How can a small protein grip a patch that mixes oily side chains with charged ones? The target here, an SCP2 domain-containing protein from Acidithiobacillus, poses that problem. Its largely helical site offers flexible methionines and a tryptophan alongside lysines and glutamates, and burying the former risks depriving the latter of water. All structures and binding outcomes below are computational predictions, and none has been measured.

Target sequence: MFKKMITAAILGLGLAGSTMAMAAAPAAAATSTAQAPAAAPAFMSSAWAQNLCIAWNNSPTLTEKLAGSWVKNNGGKGYKVMEISDSDMKSTPPVQLEIALKGGKAECIYGGPIKVTKLNYNHDYKMWATTHNWQHMGSPMIAMMWGDLNFKGPKMEAMENMGPFGAFLKLVKDVPATVPAP

Starting binder: DFFDDLFDEFEEYIAKDDKKSLEIALKFLEMLVAYFAKNQKDERKKEIYKRLKELREEAKKKL

Folding the sequences together gives this model.
Amino acid sequence: MFKKMITAAILGLGLAGSTMAMAAAPAAAATSTAQAPAAAPAFMSSAWAQNLCIAWNNSPTLTEKLAGSWVKNNGGKGYKVMEISDSDMKSTPPVQLEIALKGGKAECIYGGPIKVTKLNYNHDYKMWATTHNWQHMGSPMIAMMWGDLNFKGPKMEAMENMGPFGAFLKLVKDVPATVPAP
Amino acid sequence: DFFDDLFDEFEEYIAKDDKKSLEIALKFLEMLVAYFAKNQKDERKKEIYKRLKELREEAKKKL
């Protein structure tokens, strides 16, 4: 279920459509480019952020374990903002998720480009790291402590929720993405 | 600096001086002290360790 939704979101971007020219005759087309999946969105793109938001909603660890005080600590806005970026990708702006309490769960209700221009770090999060670190971070606590993950936001709240925070970092690694070559 | 901000948050929790806030602060201070007891080879890590122990004692005194 979880992986199928991610795949469907990627296909929804229409990337495969441009390569369907290969529906040519079977003759020399013996080089069927066999149903290769559509290319994944660029890492930290708006489309990738939308897929991350979908992946959030398919994670019981995130949606159920963050549904209490974590999501309710939102300054009265009704949602928390999680903004992320890749420090190696200087020309790629950050992306944002908005997480709200819906139906007793901490649901992602937005994933895409910057929408909230002023974050309040009493309840909102801003995180950034190199491409390498995004792909290889283990423990969120260790990553924050040693600077592998740069972090603004309520640190005690994050520490109280290390399990879900770790699950989030895993989704950032696992949601399919194309990473530009250096 | 992550640790300077973290120390400020610990001080805020301790300053609330209520049982729940003190217990939360102490829980994480004990974990961090145990970690840095084994990880203090450079001067910055030694300073972090010393500061964490001071905050832990402040929390214990009020609890």

The binder has three helices and faces the target mainly with the first two. Each variant is built on the best design so far and compared with it.

## Variant 1: positions 10 and 32

What happens when F10L in helix 1 is combined with L32T in helix 2?

Result: The pair is predicted to impair binding and is dropped. Originally, the binder's Phe10 rests against the target's Met156, while binder Leu32 grazes target Met141, Met145 and Met159. The variant cannot be placed reliably, so its contacts are unknown. Both swaps remove nonpolar bulk near methionines, and either could be responsible.

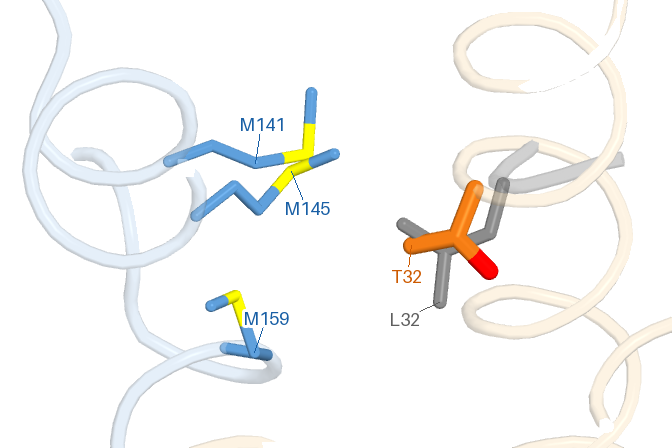
L32T beside target Met141, Met145 and Met159, with the old side chain gray, the new one orange and the target's residues blue. Throughout, dashed lines are the polar contacts of just the one model drawn; some don't hold up in repeat predictions, and the text doesn't count them.

## Variant 2: positions 9 and 45

How does the binder fare with E9Q in helix 1 and K45M in helix 3, both of which remove a charge?

Result: These swaps are computed to be unfavorable and are not kept. Binder Glu9 lies along target Pro154, Lys155 and Met156, hydrogen bonding to the backbone of the last two, and binder Lys45 leans on target Trp146. No trustworthy arrangement emerges for the variant. Glutamine may accept backbone hydrogen bonds less strongly than glutamate, though K45M could also be the cause.

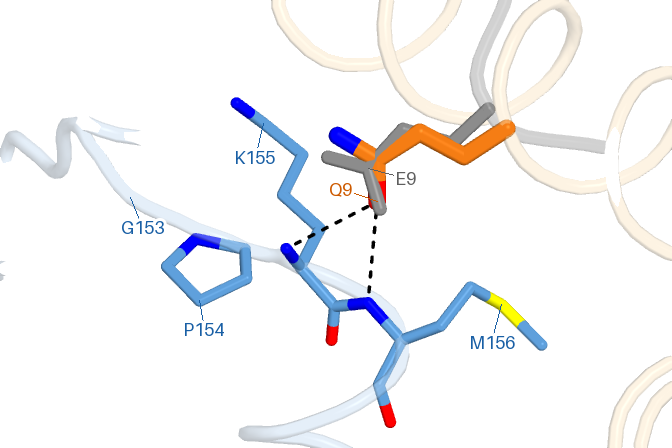
E9Q with target Gly153, Pro154, Lys155 and Met156.

## Variant 3: positions 5 and 45

Can leucine stand in for charged residues in helices 1 and 3, through D5L and K45L?

Result: The combination is predicted to be harmful, so the starting design stays. Binder Asp5 forms a salt bridge with target Lys155, which leucine cannot do. Losing that bridge is a plausible cost, but Lys45 beside target Trp146 changes too, and the variant's position is too uncertain to interpret.

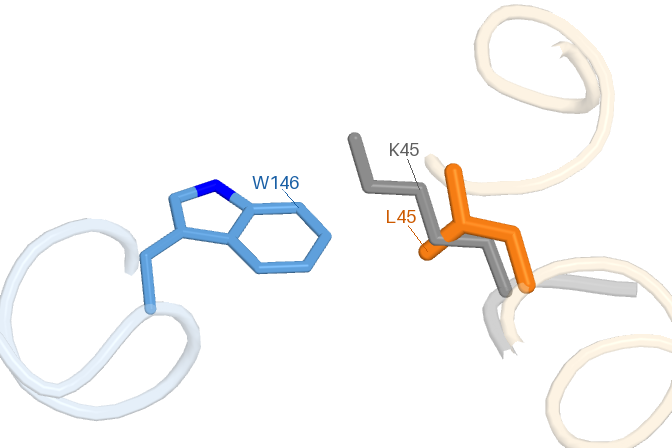
K45L near target Trp146, with the variant laid onto the earlier design's pose.

## Variant 4: positions 5 and 35

What follows from lengthening an acid in helix 1 with D5E and removing a hydroxyl in helix 2 with Y35F?

Result: Together they are predicted to improve binding greatly, and both are carried forward. Binder Glu5 keeps the salt bridge to target Lys155 and adds one to Lys152, presumably through its longer reach. Binder Phe35 stays against target Met145 and Trp146, giving up the tyrosine's hydrogen bond to Trp146 and its contact with Ile142.

Elsewhere, binder Phe2 gains target Phe151 and binder Asn39 gains Trp146, while binder Met31 leaves Met141. Neither swap can be credited separately.

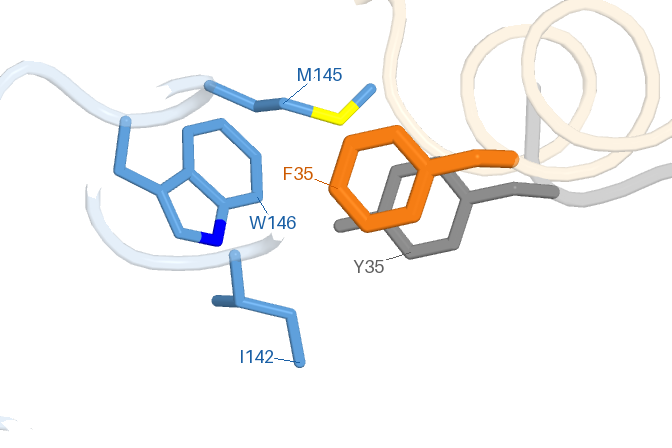
Y35F with target Ile142, Met145 and Trp146.

## Variant 5: position 28

What does F28N do, replacing a ring in helix 2 with a small amide?

Result: This swap is computed to be favorable and joins the best design so far. Binder Phe28 lay against target Met156, Met159 and Glu160. Asn28 still touches both methionines and now hydrogen bonds to Glu160. Binder Lys27 also gains a salt bridge to that glutamate, and Met31 returns to target Met141. The likely lesson is that this acid prefers polar partners to a nonpolar ring.

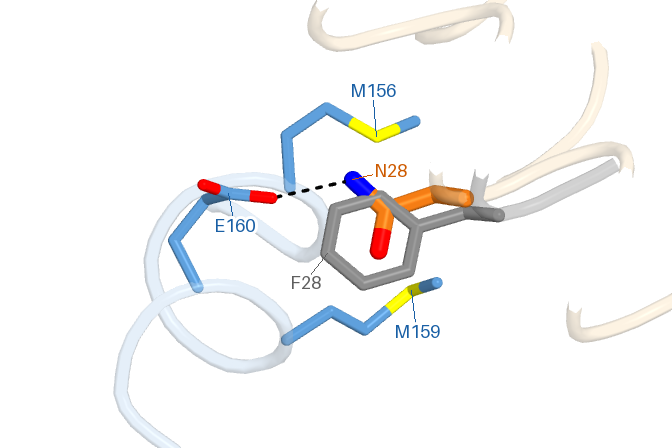
F28N with target Met156, Met159 and Glu160.

## Variant 6: positions 24 and 36

How does helix 2 respond to gaining a ring through I24Y and losing one through F36L?

Result: The pair is predicted to impair binding severely and is discarded. Binder Ile24 touched target Glu160, whereas Tyr24 hydrogen bonds to it and also reaches Met156. However, Leu36 only brushes target Met145, which Phe36 contacted well. Binder Phe35 also loses Trp146, and Phe2 loses Phe151. Whichever swap is responsible, an added hydrogen bond does not guarantee a better interface.

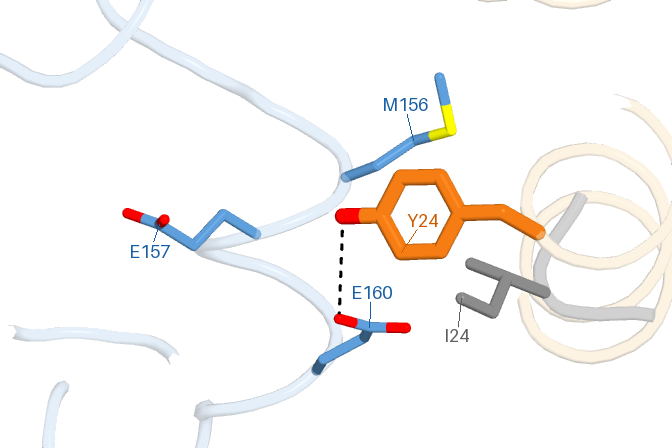
I24Y with target Met156, Glu157 and Glu160.

## Variant 7: positions 3 and 13

Can leucines replace aromatic residues at either end of helix 1, as in F3L and Y13L?

Result: The swaps are predicted to be harmful and are left behind. Each leucine keeps its predecessor's target partner, Met145 for position 3 and Met156 for position 13. Between them, though, binder Glu5 loses its bridge to Lys152, and Glu9 loses Pro154 and its hydrogen bond to the Lys155 backbone. One or both rings may help seat the helix.

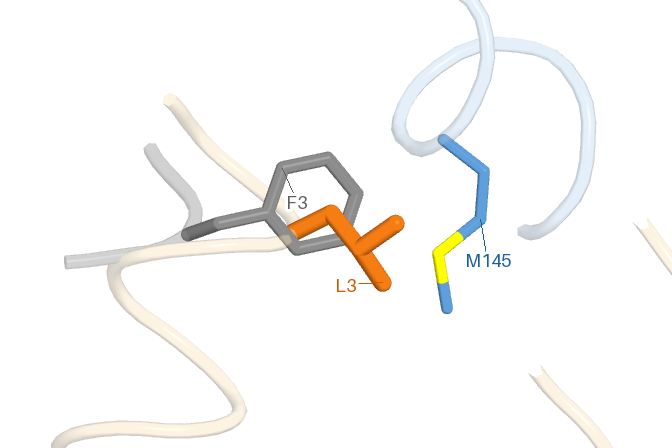
F3L beside target Met145.

## Variant 8: position 36

What is the effect of F36V alone, in helix 2?

Result: It is computed to be unfavorable, so Phe36 stays. The short valine hardly reaches target Met145, echoing leucine in variant 6. Binder Leu32 and Phe35 pick up contacts with target Met141, apparently without compensating. This single swap suggests that position 36 needs the reach and broad face of a ring.

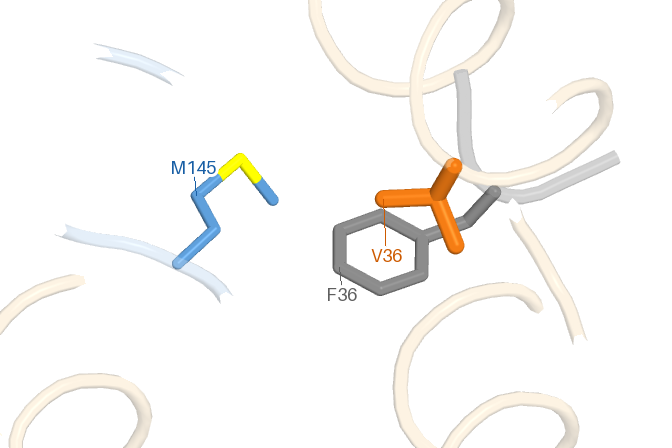
F36V beside target Met145.

## Variant 9: positions 27 and 28

What if neighbors in helix 2 change together, through K27N and N28E?

Result: This variant is predicted to impair binding sharply and is rejected. Binder Asn27 makes no lasting target contact, so the lysine's salt bridge to Glu160 is gone. Binder Glu28 still touches target Met156, but it replaces the hydrogen bond to Glu160 with a nearby negative charge. Lost attraction and added repulsion probably both contribute.

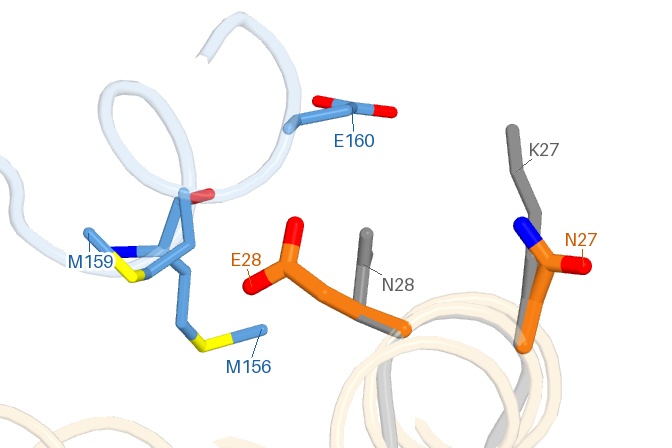
N28E and K27N with target Met156, Met159 and Glu160, the old binder laid onto the new pose.

## Variant 10: position 5

How does an aromatic residue fare in helix 1, introduced by E5Y?

Result: The swap is computed to be strongly unfavorable, and Glu5 remains. The binder's glutamate bridged target Lys152 and Lys155, and with tyrosine the binder has no dependable modelled position. Along with the leucine in variant 3, this suggests that position 5 needs a negative charge.

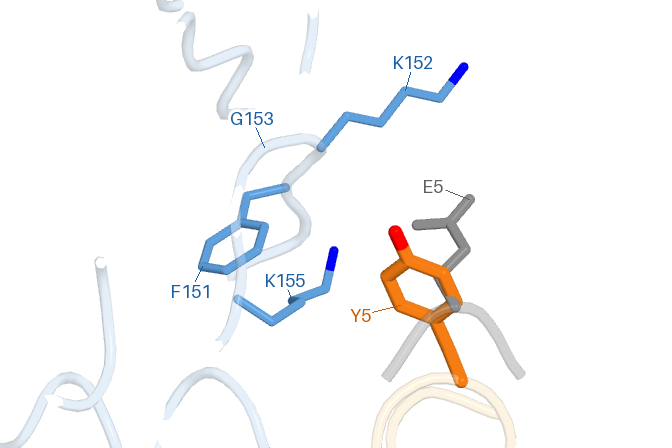
E5Y with target Phe151, Lys152, Gly153 and Lys155.

## Variant 11: position 35

What comes of enlarging a ring in helix 2 with F35W?

Result: Tryptophan is predicted to be very harmful and is not adopted. Binder Phe35 sat against target Met145 and Trp146. Trp35 keeps Met145 and reaches Met141 and Ile142, but leaves Trp146. In helix 1, binder Phe2 loses Met145 and Glu9 loses Pro154. The bulkier ring seems to shift how the binder sits.

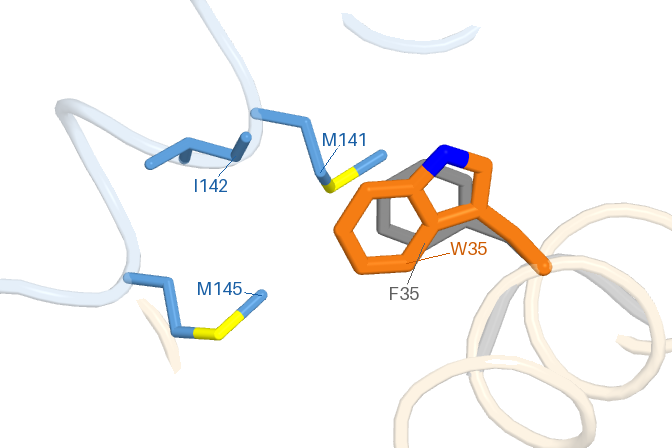
F35W with target Met141, Ile142 and Met145, the old binder laid onto the new pose.

## Variant 12: positions 27 and 39

What do K27R in helix 2 and N39H in the following loop do together?

Result: They are predicted to improve binding, and both enter the best design so far. Binder Arg27 keeps the salt bridge to target Glu160, and His39 touches target Trp146 as asparagine did. The unchanged partners do not explain the gain. Arginine might engage the acid more fully, or histidine might offer tryptophan a better surface.

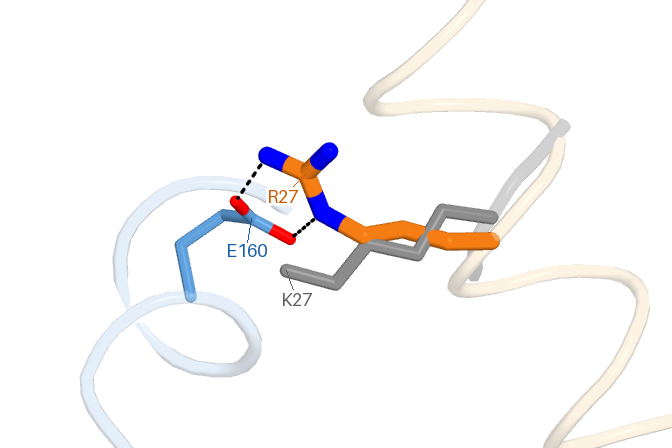
K27R beside target Glu160.

## Variant 13: position 58

Does removing a charge late in helix 3, through E58Q, matter?

Result: The swap is predicted to be harmless, leaving binding about the same, and is not retained. Neither side chain makes a persistent target contact, which fits the outcome. Binder Phe36 gains a contact with target Trp146, to no evident benefit.

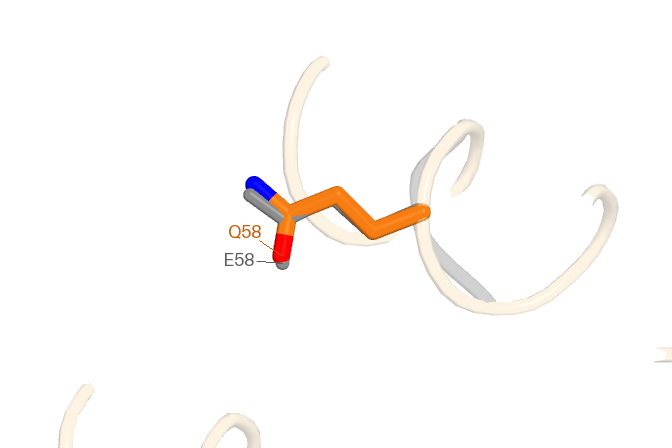
E58Q, with no target residue close enough to be drawn.

## Variant 14: positions 2 and 28

How does F2W in helix 1 combine with N28V in helix 2?

Result: The pair is computed to be highly unfavorable and is set aside. Binder Trp2 keeps the phenylalanine's contacts with target Met144, Met145, Phe151 and Lys155, adding Met159 and a hydrogen bond to the Phe151 backbone. Val28 touches Met156 and Met159 but cannot hydrogen bond to Glu160, and binder Glu5 loses its bridge to Lys152. These polar losses may outweigh the gains, though neither swap is tested alone.

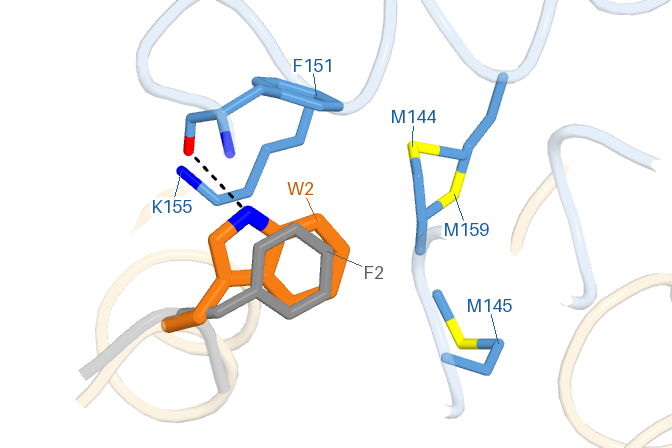
F2W with target Met144, Met145, Phe151, Lys155 and Met159.

## Variant 15: positions 42 and 45

What happens with D42S in the loop before helix 3 and K45I within that helix?

Result: These swaps are predicted to impair binding greatly and are dropped. Binder position 42 has no stable target contact before or after. Ile45 meets target Met145 instead of the lysine's partner, Trp146, while binder Phe2 and Leu32 both lose Met145. That rearrangement may be costly, and the aspartate might also have supported the binder's own loop.

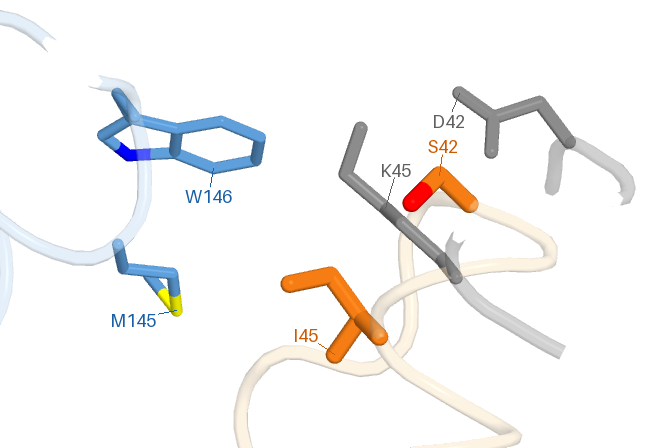
K45I and D42S with target Met145 and Trp146.

## Variant 16: position 28

How does leucine compare with asparagine in helix 2, through N28L alone?

Result: The swap is predicted to be harmful, so Asn28 stays. Binder Leu28 touches target Met156, Met159 and Glu160, much as the original phenylalanine did, but forfeits the hydrogen bond to Glu160. Every residue tried here fits the inference that this position favors a neutral hydrogen bond donor.

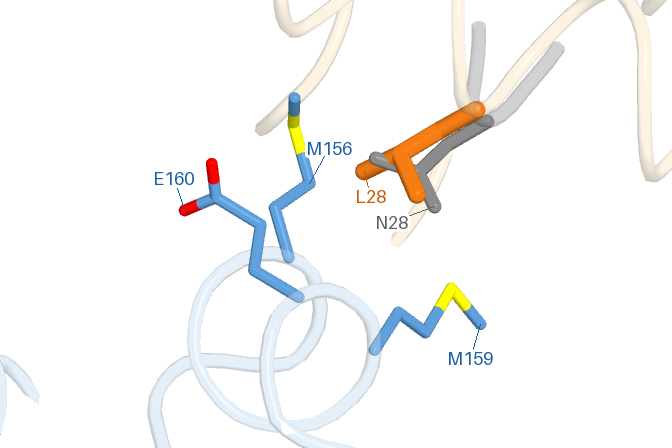
N28L with target Met156, Met159 and Glu160.

## Variant 17: positions 31 and 45

What does M31F in helix 2 do alongside K45I in helix 3?

Result: The combination is computed to be unfavorable and is not kept. Binder Phe31 retains the methionine's contact with target Met141, and this time Ile45 stays against Trp146. The contacts offer no clear explanation. Every variant replacing Lys45 fares worse in the predictions, but each carries another swap too.

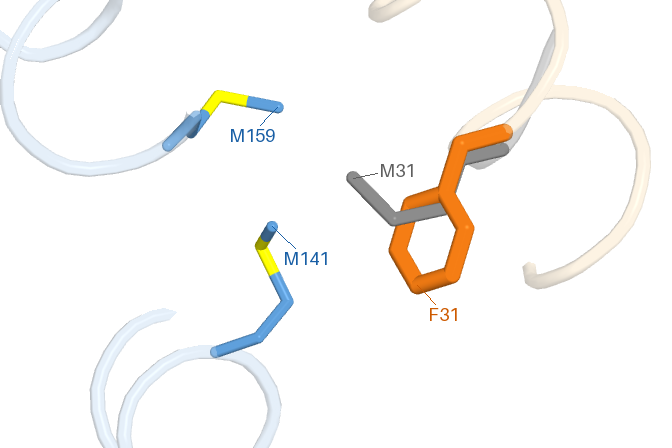
M31F with target Met141 and Met159.

## The final design

The best design overall is variant 12, which carries D5E, K27R, F28N, Y35F and N39H. It is predicted to bind far better than the start, with a confidently modelled interface.

Final binder: DFFDELFDEFEEYIAKDDKKSLEIALRNLEMLVAFFAKHQKDERKKEIYKRLKELREEAKKKL

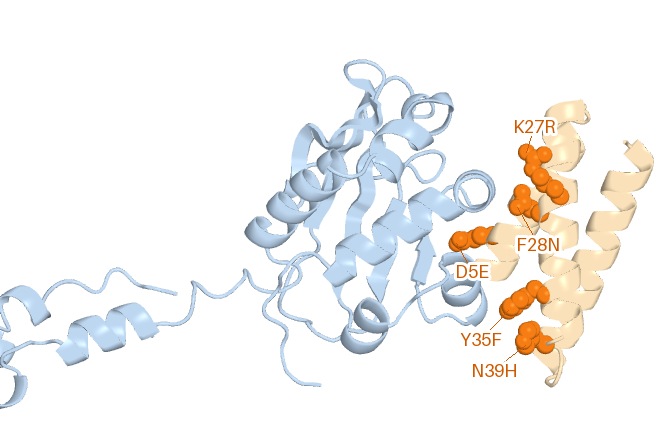
The whole final complex, with the target pale blue, the binder pale orange and the side chains that differ from the start as orange spheres.

## What this target wants

The predictions favor a nonpolar center with well-matched polar partners around it. Binder Phe2, Phe3, Leu32, Phe35 and Phe36 surround target Met145, with the clearest evidence for phenylalanine at 35 and 36. Binder Phe10 and Tyr13 cover Met156, Met31 meets Met141, and Phe35, His39 and Lys45 flank Trp146.

On one side, the predictions favor an acid at binder position 5, where glutamate reaches both Lys152 and Lys155, with Glu9 bonding to the nearby target backbone. On the other, they favor a positive residue at 27 and asparagine at 28 to meet Glu160.

They argue against removing the charge at 5, placing an acid or a nonpolar residue at 28, enlarging 35 to tryptophan or shrinking 36. Keeping Glu9, Lys45 and the helix 1 rings also looks prudent, although that advice rests on paired swaps.